The target is adenosylmethionine decarboxylase from Rhizobium.

Target sequence: MDMWDAENTGNAEAIEAAVAQAVHDCRATMLESSYRKYSEDGGVTGFAILAESHICVNTWHEERMVAIDVFFCGSLDPYASITALRDVFRPSRIDISEHKRLLGTRITHPNIVEAL

Starting nanobody, numbered sequentially along the chain: QVQLVESGGGLVQPGGSLRLSCAASRSVIKRYITGWYRQAPGKERESVASHLTDSVPIYADSVKGRFTISRDNAKNTVYLQMNSLKPEDTAVYYCTTLDVKTVEPSWGQGTQVTVSS

The predicted pose of the binder on its target:
Amino acid sequence: MDMWDAENTGNAEAIEAAVAQAVHDCRATMLESSYRKYSEDGGVTGFAILAESHICVNTWHEERMVAIDVFFCGSLDPYASITALRDVFRPSRIDISEHKRLLGTRITHPNIVEAL
Amino acid sequence: QVQLVESGGGLVQPGGSLRLSCAASRSVIKRYITGWYRQAPGKERESVASHLTDSVPIYADSVKGRFTISRDNAKNTVYLQMNSLKPEDTAVYYCTTLDVKTVEPSWGQGTQVTVSS
């Protein structure tokens, strides 16, 4: 999801809290997270490793832009993440793209299955 | 694990004020989202207010301008100041925390707020 005219784009602490709330709202399991800001006026790069894959966040502080990837394996609904992230970033516009991965892969032969 | 105890609920007339308190068993300054949820009879539990950080309070639209969340970090206490109360604010109010690293929630037992004329 992409966000425009966002607030808190330089606030690593608020971004970490928003992602934690999103993980809770999606009923995902947090394994590890890390958030890095290079300067006081810089954006934030963050990553949450989940049992159900990951969430990553990139902000551009001067541009007031946010890019978020919510990647789930299994049955979890990534759309449950939207409320917590929108509450923190308060964007004027959100663009959401959904991408389904590995749709053409139907492996029924057990001895050739690779971990995805 | 954070233990939470709410207090300050009661019966109040429309237009009145109440201040809810939530004592936490440990510091909630860093690493925790703190907040208040409420549940009215026959309705689902809803978020009322939260602190994502000291500088980022979040409010439900229905309480914006009337309710103020705050905390006293020296006392490990979270507050909800409720002004201009309406009958639709009648609910059990729950104090909550969420650990930002583990995503483990804690809930208080709730305190009843009743607004009636």
């Amino acid at each position: 999801m992409d966000m425009w005219d966002a607030e808190n784009t330089g606030n690593a602490e608020a971004i970490e809290a928003a992602v934690a709330q999103a993980v809770h709202d999606c009923r995902a399991t947090m394994l590890e997270s890390s958030y890095r800001k290079y300067s006081e006026d810089g954006g934030v790069t963050g990553f949450a490793i989940l049992a159900e894959s990951h969430i990553c966040v990139n902000t551009w502080h001067e541009e007031r832009m946010v890019a978020i990837d919510v990647f789930f394996c299994g049955s979890l609904d990534p759309y449950a993440s939207i409320t917590a992230l929108r509450d923190v970033f308060r964007p004027s516009r959100i663009d959401i793209s959904e991408h389904k991965r590995l749709l053409g892969t139907r492996i029924t032969h057990p001895n050739i299955v690779e971990a995805l | 694990q954070v233990q939470l105890v709410e207090s300050g609920g009661g019966l109040v007339q429309p237009g009145g004020s109440l201040r809810l308190s939530c004592a936490a068993s440990r510091s909630v300054i860093k690493r925790y989202i703190t907040g208040w949820y409420r549940q009215a009879p026959g309705k689902e539990r809803e978020s009322v207010a939260s602190h994502l950080t000291d500088s980022v309070p979040i409010y439900a639209d229905s309480v914006k301008g009337r309710f103020t969340i705050s905390r006293d970090n020296a006392k490990n206490t979270v507050y909800l100041q409720m002004n201009s109360l309406k009958p639709e604010d009648t609910a059990v109010y729950y104090c909550t925390t969420l650990d930002v690293k583990t995503v483990e929630p804690s809930w208080g037992q709730g305190t009843q707020v009743t607004v009636s004329s």

All structures and binding effects here come from computation, not measurement.

## Position 103

What happens to target engagement with glutamate in place of the binder's Val103? It is predicted to be far weaker. Valine, in the CDR3 loop, nestles against the target's Ala20, Val23, His24 and Met30, while the mutant has no reliably modelled binding position. Burying a charge in this largely nonpolar patch is probably too costly, so the starting design remains the incumbent.

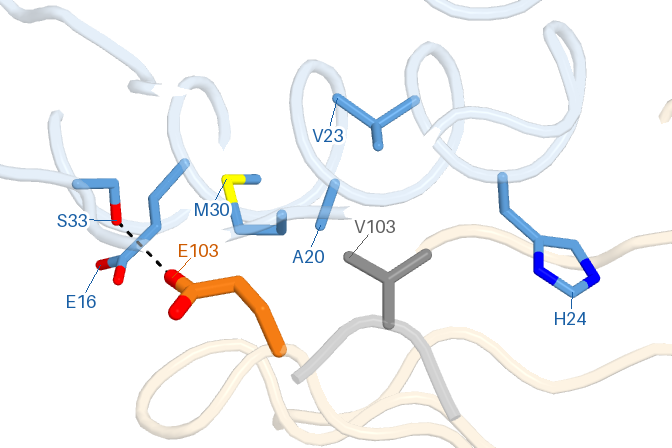
Glutamate replacing Val103 near the target's Ala20, Val23, His24 and Met30, with the old side chain gray, the new one orange and target residues blue. Throughout, dashed lines are the polar contacts of just the one model drawn; the text counts only contacts that most of the models share.

## Position 58

With tyrosine in place of Ile58, in CDR2, does the binder become less sticky? Yes, it is predicted to be less sticky. Both side chains rest against the target's Asp87, so the contacts do not explain the loss. The ring may simply fit less well, and isoleucine stays.

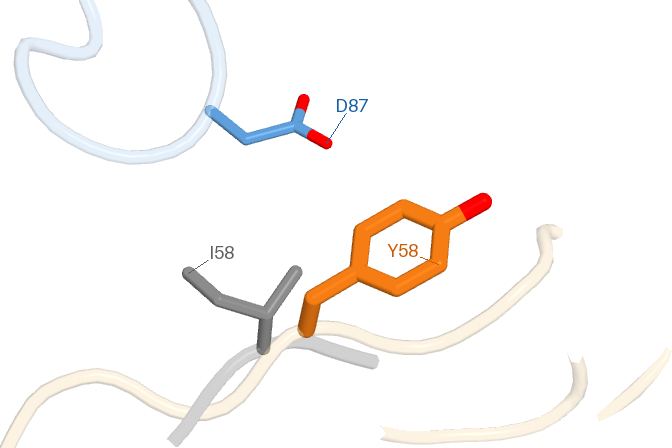
Tyrosine replacing Ile58 beside the target's Asp87.

## Positions 52, 55 and 56

Do isoleucine in place of Leu52, tyrosine in place of Ser55 and proline in place of Val56 improve binding? No, modelled binding is far worse. Leu52 lies against the target's Ala17 and Val88, while its CDR2 companions only graze the surface. The mutant cannot be placed with confidence, perhaps because proline reshapes the loop, though any substitution could be responsible.

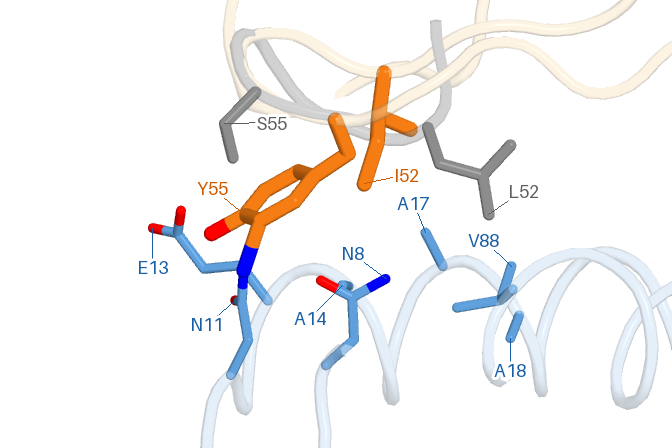
Ile52 and Tyr55 near the target's Asn11, Ala17 and Val88.

## Position 55

Does asparagine in place of Ser55 enhance affinity over the incumbent? No, predicted affinity is comparable. Serine just brushes Asn11 in a target loop, and asparagine makes no lasting contact, so little seems to be at stake. The incumbent keeps its serine.

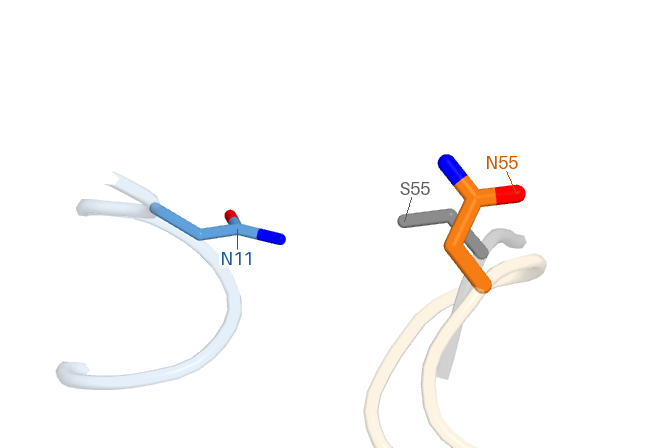
Asparagine replacing Ser55 near the target's Asn11.

## Positions 55, 58 and 100

What would you expect from tyrosine in place of Ser55, histidine in place of Ile58 and tyrosine in place of Val100? Expect much weaker binding. Val100 sits against Glu16, Ala17 and Ala20 on a target helix, where a large ring may lack room. The mutant has no dependable docked structure, and the other substitutions may share the blame.

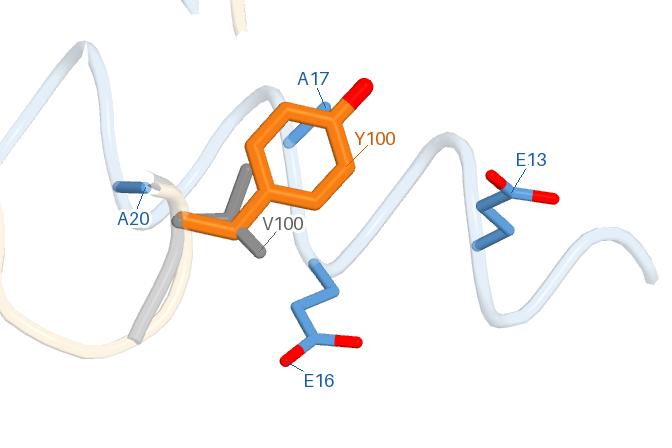
Tyrosine replacing Val100 beside the target's Glu16, Ala17 and Ala20.

## Positions 33, 52 and 102

How does engagement respond to valine in place of both Ile33 and Leu52, with serine in place of Thr102? It is predicted to weaken sharply, leaving the binder's position uncertain. Ile33, in CDR1, meets the target's Ala17 and Gln21, Leu52 also covers Ala17, and Thr102 skims the target's Met30. Each substitution removes a carbon, which together may leave gaps.

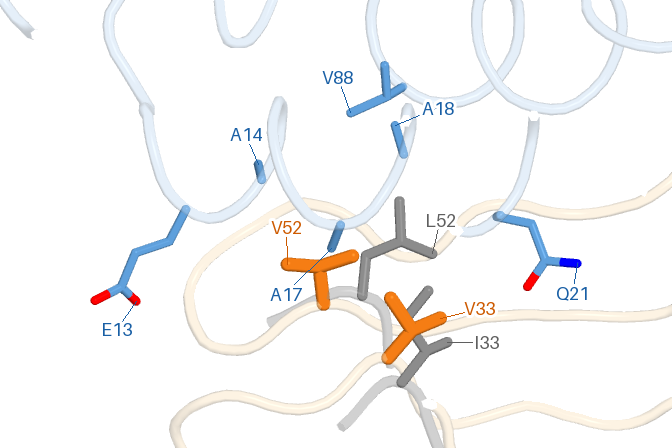
Val33 and Val52 near the target's Ala17, Gln21 and Val88.

## Positions 56, 58 and 105

Is the binder less sticky with isoleucine in place of Val56, valine in place of Ile58 and glycine in place of Pro105? No, it is modelled as about equally sticky. Ile56 settles onto the target's Ala14, which valine only grazed, and Val58 still reaches the target's Asp87. Glycine gives up proline's contact with the target's His24. Gain and loss may cancel, and nothing is carried forward.

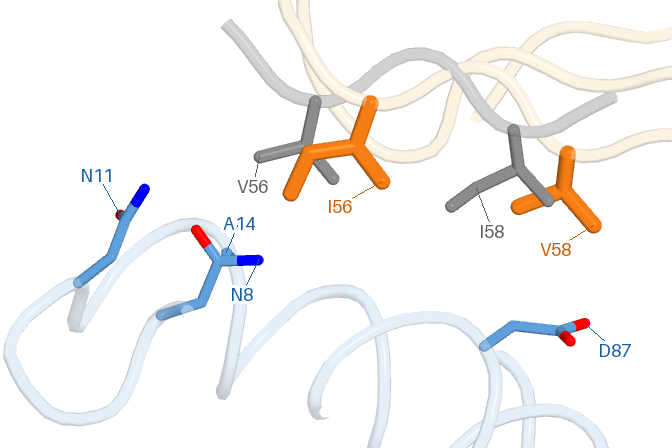
Ile56 and Val58 near the target's Ala14 and Asp87.

## Positions 52, 99 and 100

Do tyrosine in place of Leu52, arginine in place of Asp99 and threonine in place of Val100 make a better binder? No, predicted binding is far worse, with no convincing complex. Threonine brings a hydroxyl to valine's seat by the target's Ala17 and Ala20. Asp99 has no stable target contact, but reversing its charge could disturb CDR3. Tyrosine's own effect cannot be separated from these.

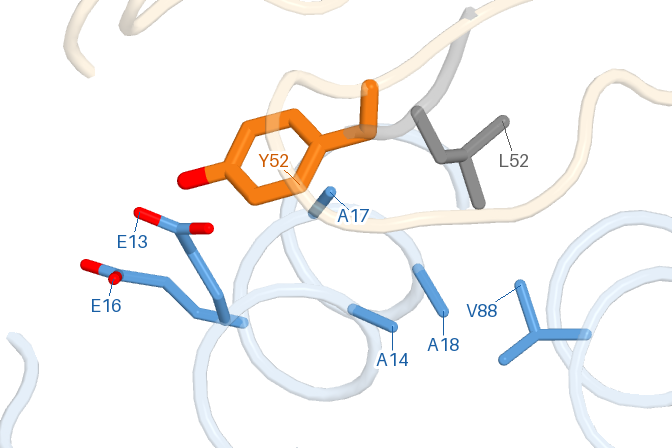
Tyrosine replacing Leu52 near the target's Ala17, Ala18 and Val88, overlaid on the earlier design's pose.

## Position 101

Does asparagine in place of Lys101 raise affinity? No, predicted affinity is greatly diminished. Lysine forms a salt bridge with the target's Glu16, and the mutant finds no well-defined binding position. Asparagine is shorter and uncharged, which suggests that this charge pair helps anchor CDR3.

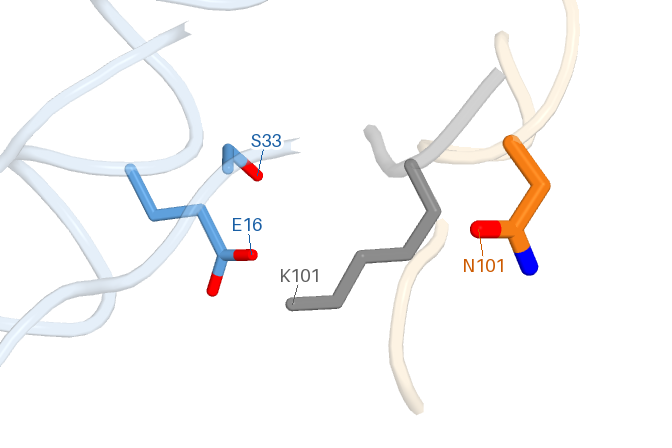
Asparagine replacing Lys101 near the target's Glu16, overlaid on the earlier design's pose.

## Positions 33, 53 and 102

What should we expect from leucine in place of Ile33, tryptophan in place of Thr53 and asparagine in place of Thr102? Expect much weaker binding. Thr53 fits against the target's Glu13 and Ala14, where tryptophan could be too bulky, while leucine changes the shape facing the target's Ala17. With no trustworthy model of the mutant complex, the cause stays open.

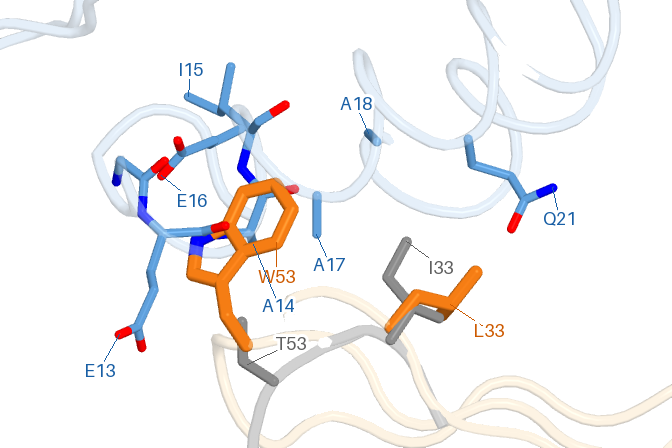
Leu33 and Trp53 near the target's Glu13, Ala14, Ala17 and Gln21, overlaid on the earlier design's pose.

## Positions 33, 53 and 56

What is the consequence of phenylalanine in place of both Ile33 and Val56, with alanine in place of Thr53? Predicted engagement is far weaker, and the mutant's placement is unresolved. Alanine offers less to the target's Glu13 and Ala14 than threonine does, and the new rings may crowd the same helix.

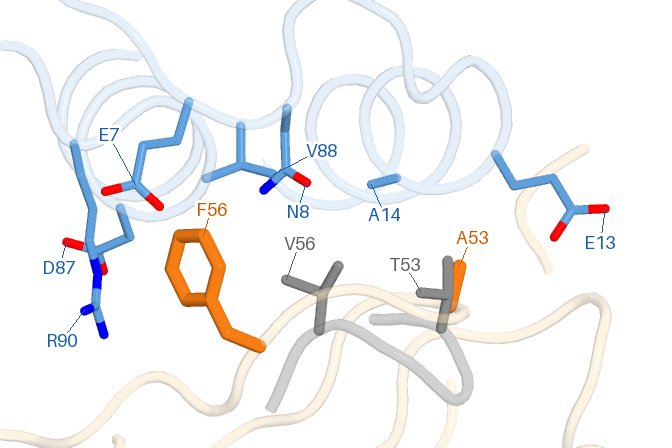
Ala53 and Phe56 near the target's Asn8, Glu13, Ala14 and Val88.

## Position 105

With aspartate in place of Pro105, does the binder lose stickiness? No, it is predicted to become stickier. Proline only leans on the target's His24, whereas aspartate keeps that contact and adds a hydrogen bond. A carboxylate can accept a hydrogen bond from the histidine ring, which likely explains the gain. This mutant becomes the incumbent.

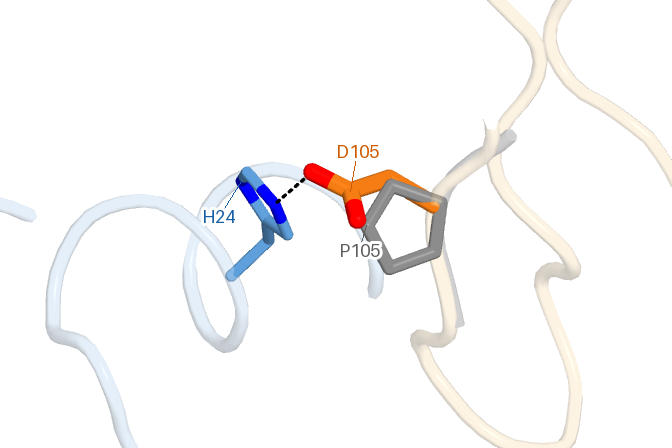
Aspartate replacing Pro105 beside the target's His24.

## Position 55 again

Does aspartate in place of Ser55 help the new incumbent bind? No, computed binding stays about the same. Like asparagine, aspartate loses serine's faint touch on the target's Asn11 and finds no steady partner. The position appears peripheral, and serine stays.

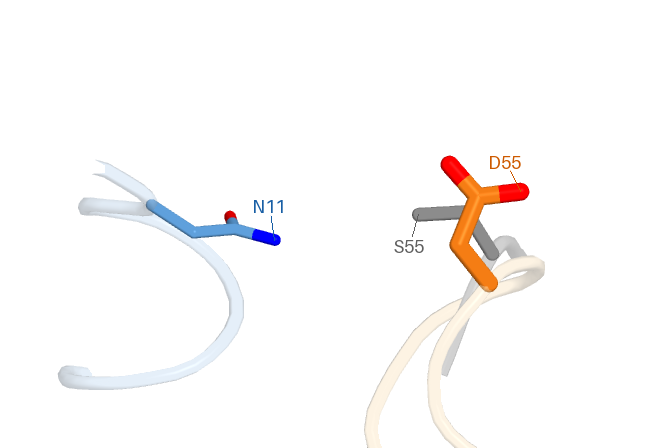
Aspartate replacing Ser55 near the target's Asn11.

## Positions 53, 101 and 103

Is affinity enhanced by isoleucine in place of Thr53 and arginine in place of both Lys101 and Val103? No, predicted affinity falls steeply, and no credible complex emerges. Arg101 preserves the positive charge that pairs with the target's Glu16, but Arg103 brings a charge to the greasy patch around the target's Val23 and Met30. That echoes the glutamate mutant, though nothing isolates it here.

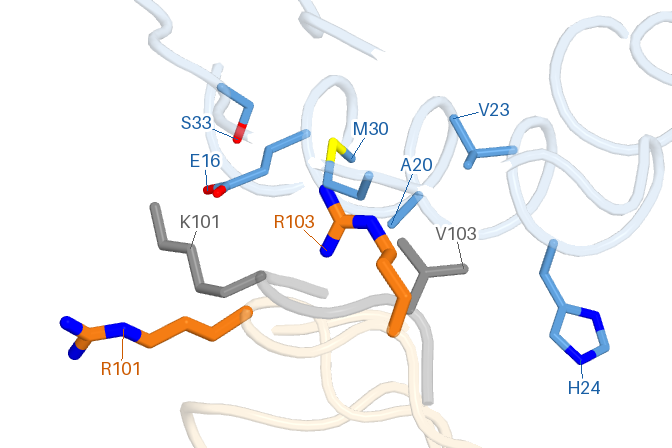
Arg101 and Arg103 near the target's Glu16, Val23 and Met30, overlaid on the earlier design's pose.

## Positions 55, 100 and 101

What would you expect from alanine in place of Ser55, leucine in place of Val100 and isoleucine in place of Lys101? Expect far weaker binding, with no clear docking position. Isoleucine cannot form the salt bridge to the target's Glu16, and replacing that lysine was costly on its own. Leucine may also crowd the target's Ala17 and Ala20.

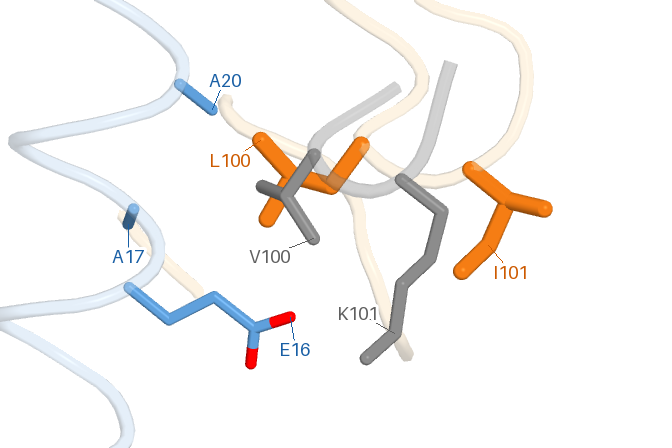
Leu100 and Ile101 near the target's Glu16, Ala17 and Ala20, overlaid on the earlier design's pose.

## Positions 28, 52 and 57

How does engagement change with isoleucine in place of Val28, tyrosine in place of Leu52 and isoleucine in place of Pro57? It is predicted to be stronger. In the incumbent, Leu52 touches the target's Ala17, Ala18 and Val88. Tyrosine keeps these and extends to the target's Gln21, while the binder's Val56 now also rests on Val88. Neither new isoleucine holds a target contact, although Pro57 had grazed the target's Arg90.

Broader packing by the ring and a relaxed CDR2 are both plausible causes, and neither is isolated. The earlier Tyr52 mutant may have been undone by its accompanying substitutions. All three changes enter the new incumbent.

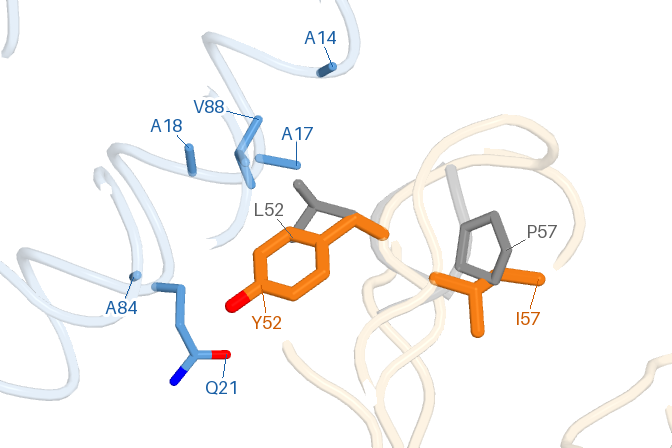
Tyr52 and Ile57 with the target's Ala17, Ala18, Gln21 and Val88.

## Positions 52, 98 and 103

Is the binder less sticky with histidine in place of Tyr52, phenylalanine in place of Leu98 and proline in place of Val103? Yes, it is predicted to be far less sticky, with no settled placement. Histidine is smaller and more polar than tyrosine. Phenylalanine adds bulk where Leu98 meets the target's Gln21 and His24, and proline may distort CDR3. Any of these could spoil the fit.

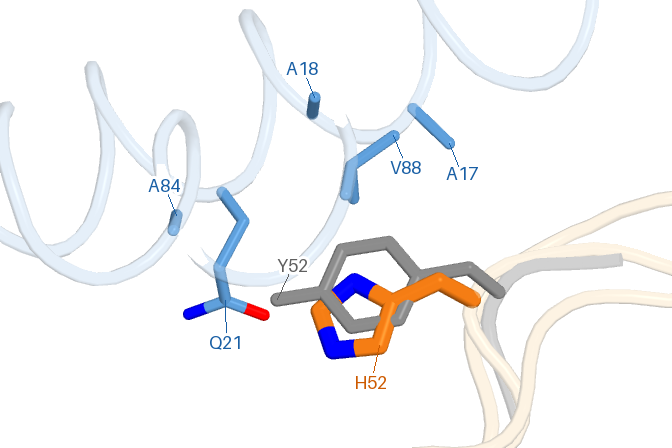
Histidine replacing Tyr52 near the target's Ala17, Ala18, Gln21 and Val88, overlaid on the earlier design's pose.

## Positions 33, 98 and 105

Do arginine in place of Ile33, proline in place of Leu98 and phenylalanine in place of Asp105 improve binding? No, modelled binding is far worse, and the mutant has no reliable bound position. Arginine brings a charge to isoleucine's spot on the target's Ala17, proline lacks leucine's reach, and phenylalanine cannot supply aspartate's hydrogen bond to the target's His24. The incumbent stands.

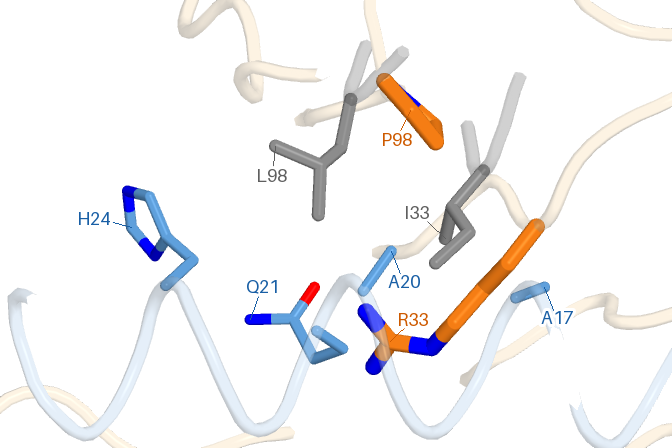
Arg33 and Pro98 near the target's Ala17, Gln21 and His24.

## What this target wants

The best design carries Ile28, Tyr52, Ile57 and Asp105. Its interface is modelled with confidence, and it is predicted to bind far better than the starting nanobody.

Final sequence: QVQLVESGGGLVQPGGSLRLSCAASRSIIKRYITGWYRQAPGKERESVASHYTDSVIIYADSVKGRFTISRDNAKNTVYLQMNSLKPEDTAVYYCTTLDVKTVEDSWGQGTQVTVSS

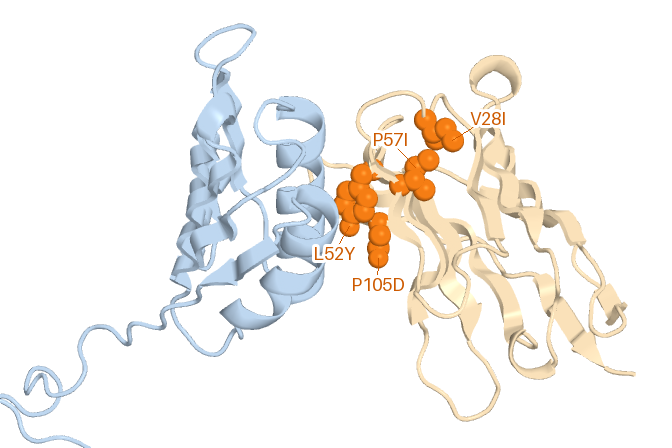
The final complex, with the target pale blue, the binder pale orange and side chains that differ from the start as orange spheres.

The predictions favor close packing along the target's alanine-rich helix, from Glu13 to His24. The binder's Ile33, Thr53, Leu98, Val100 and Val103 supply it with small or medium uncharged side chains. Tyr52 spans from that helix to the target's Val88, while the binder's aliphatic Val56 and Ile58 cover the target's Val88 and Asp87. Except at 58 and 103, these preferences rest on combined substitutions and are tentative.

The models also favor charged side chains where the target offers a partner: the binder's Lys101 for Glu16, and its Asp105 for His24. Position 55 accepts small polar residues with little effect. For predicted affinity, avoid charge at 103, tyrosine at 58 and losing the lysine at 101, and be wary of changing several closely packed positions at once.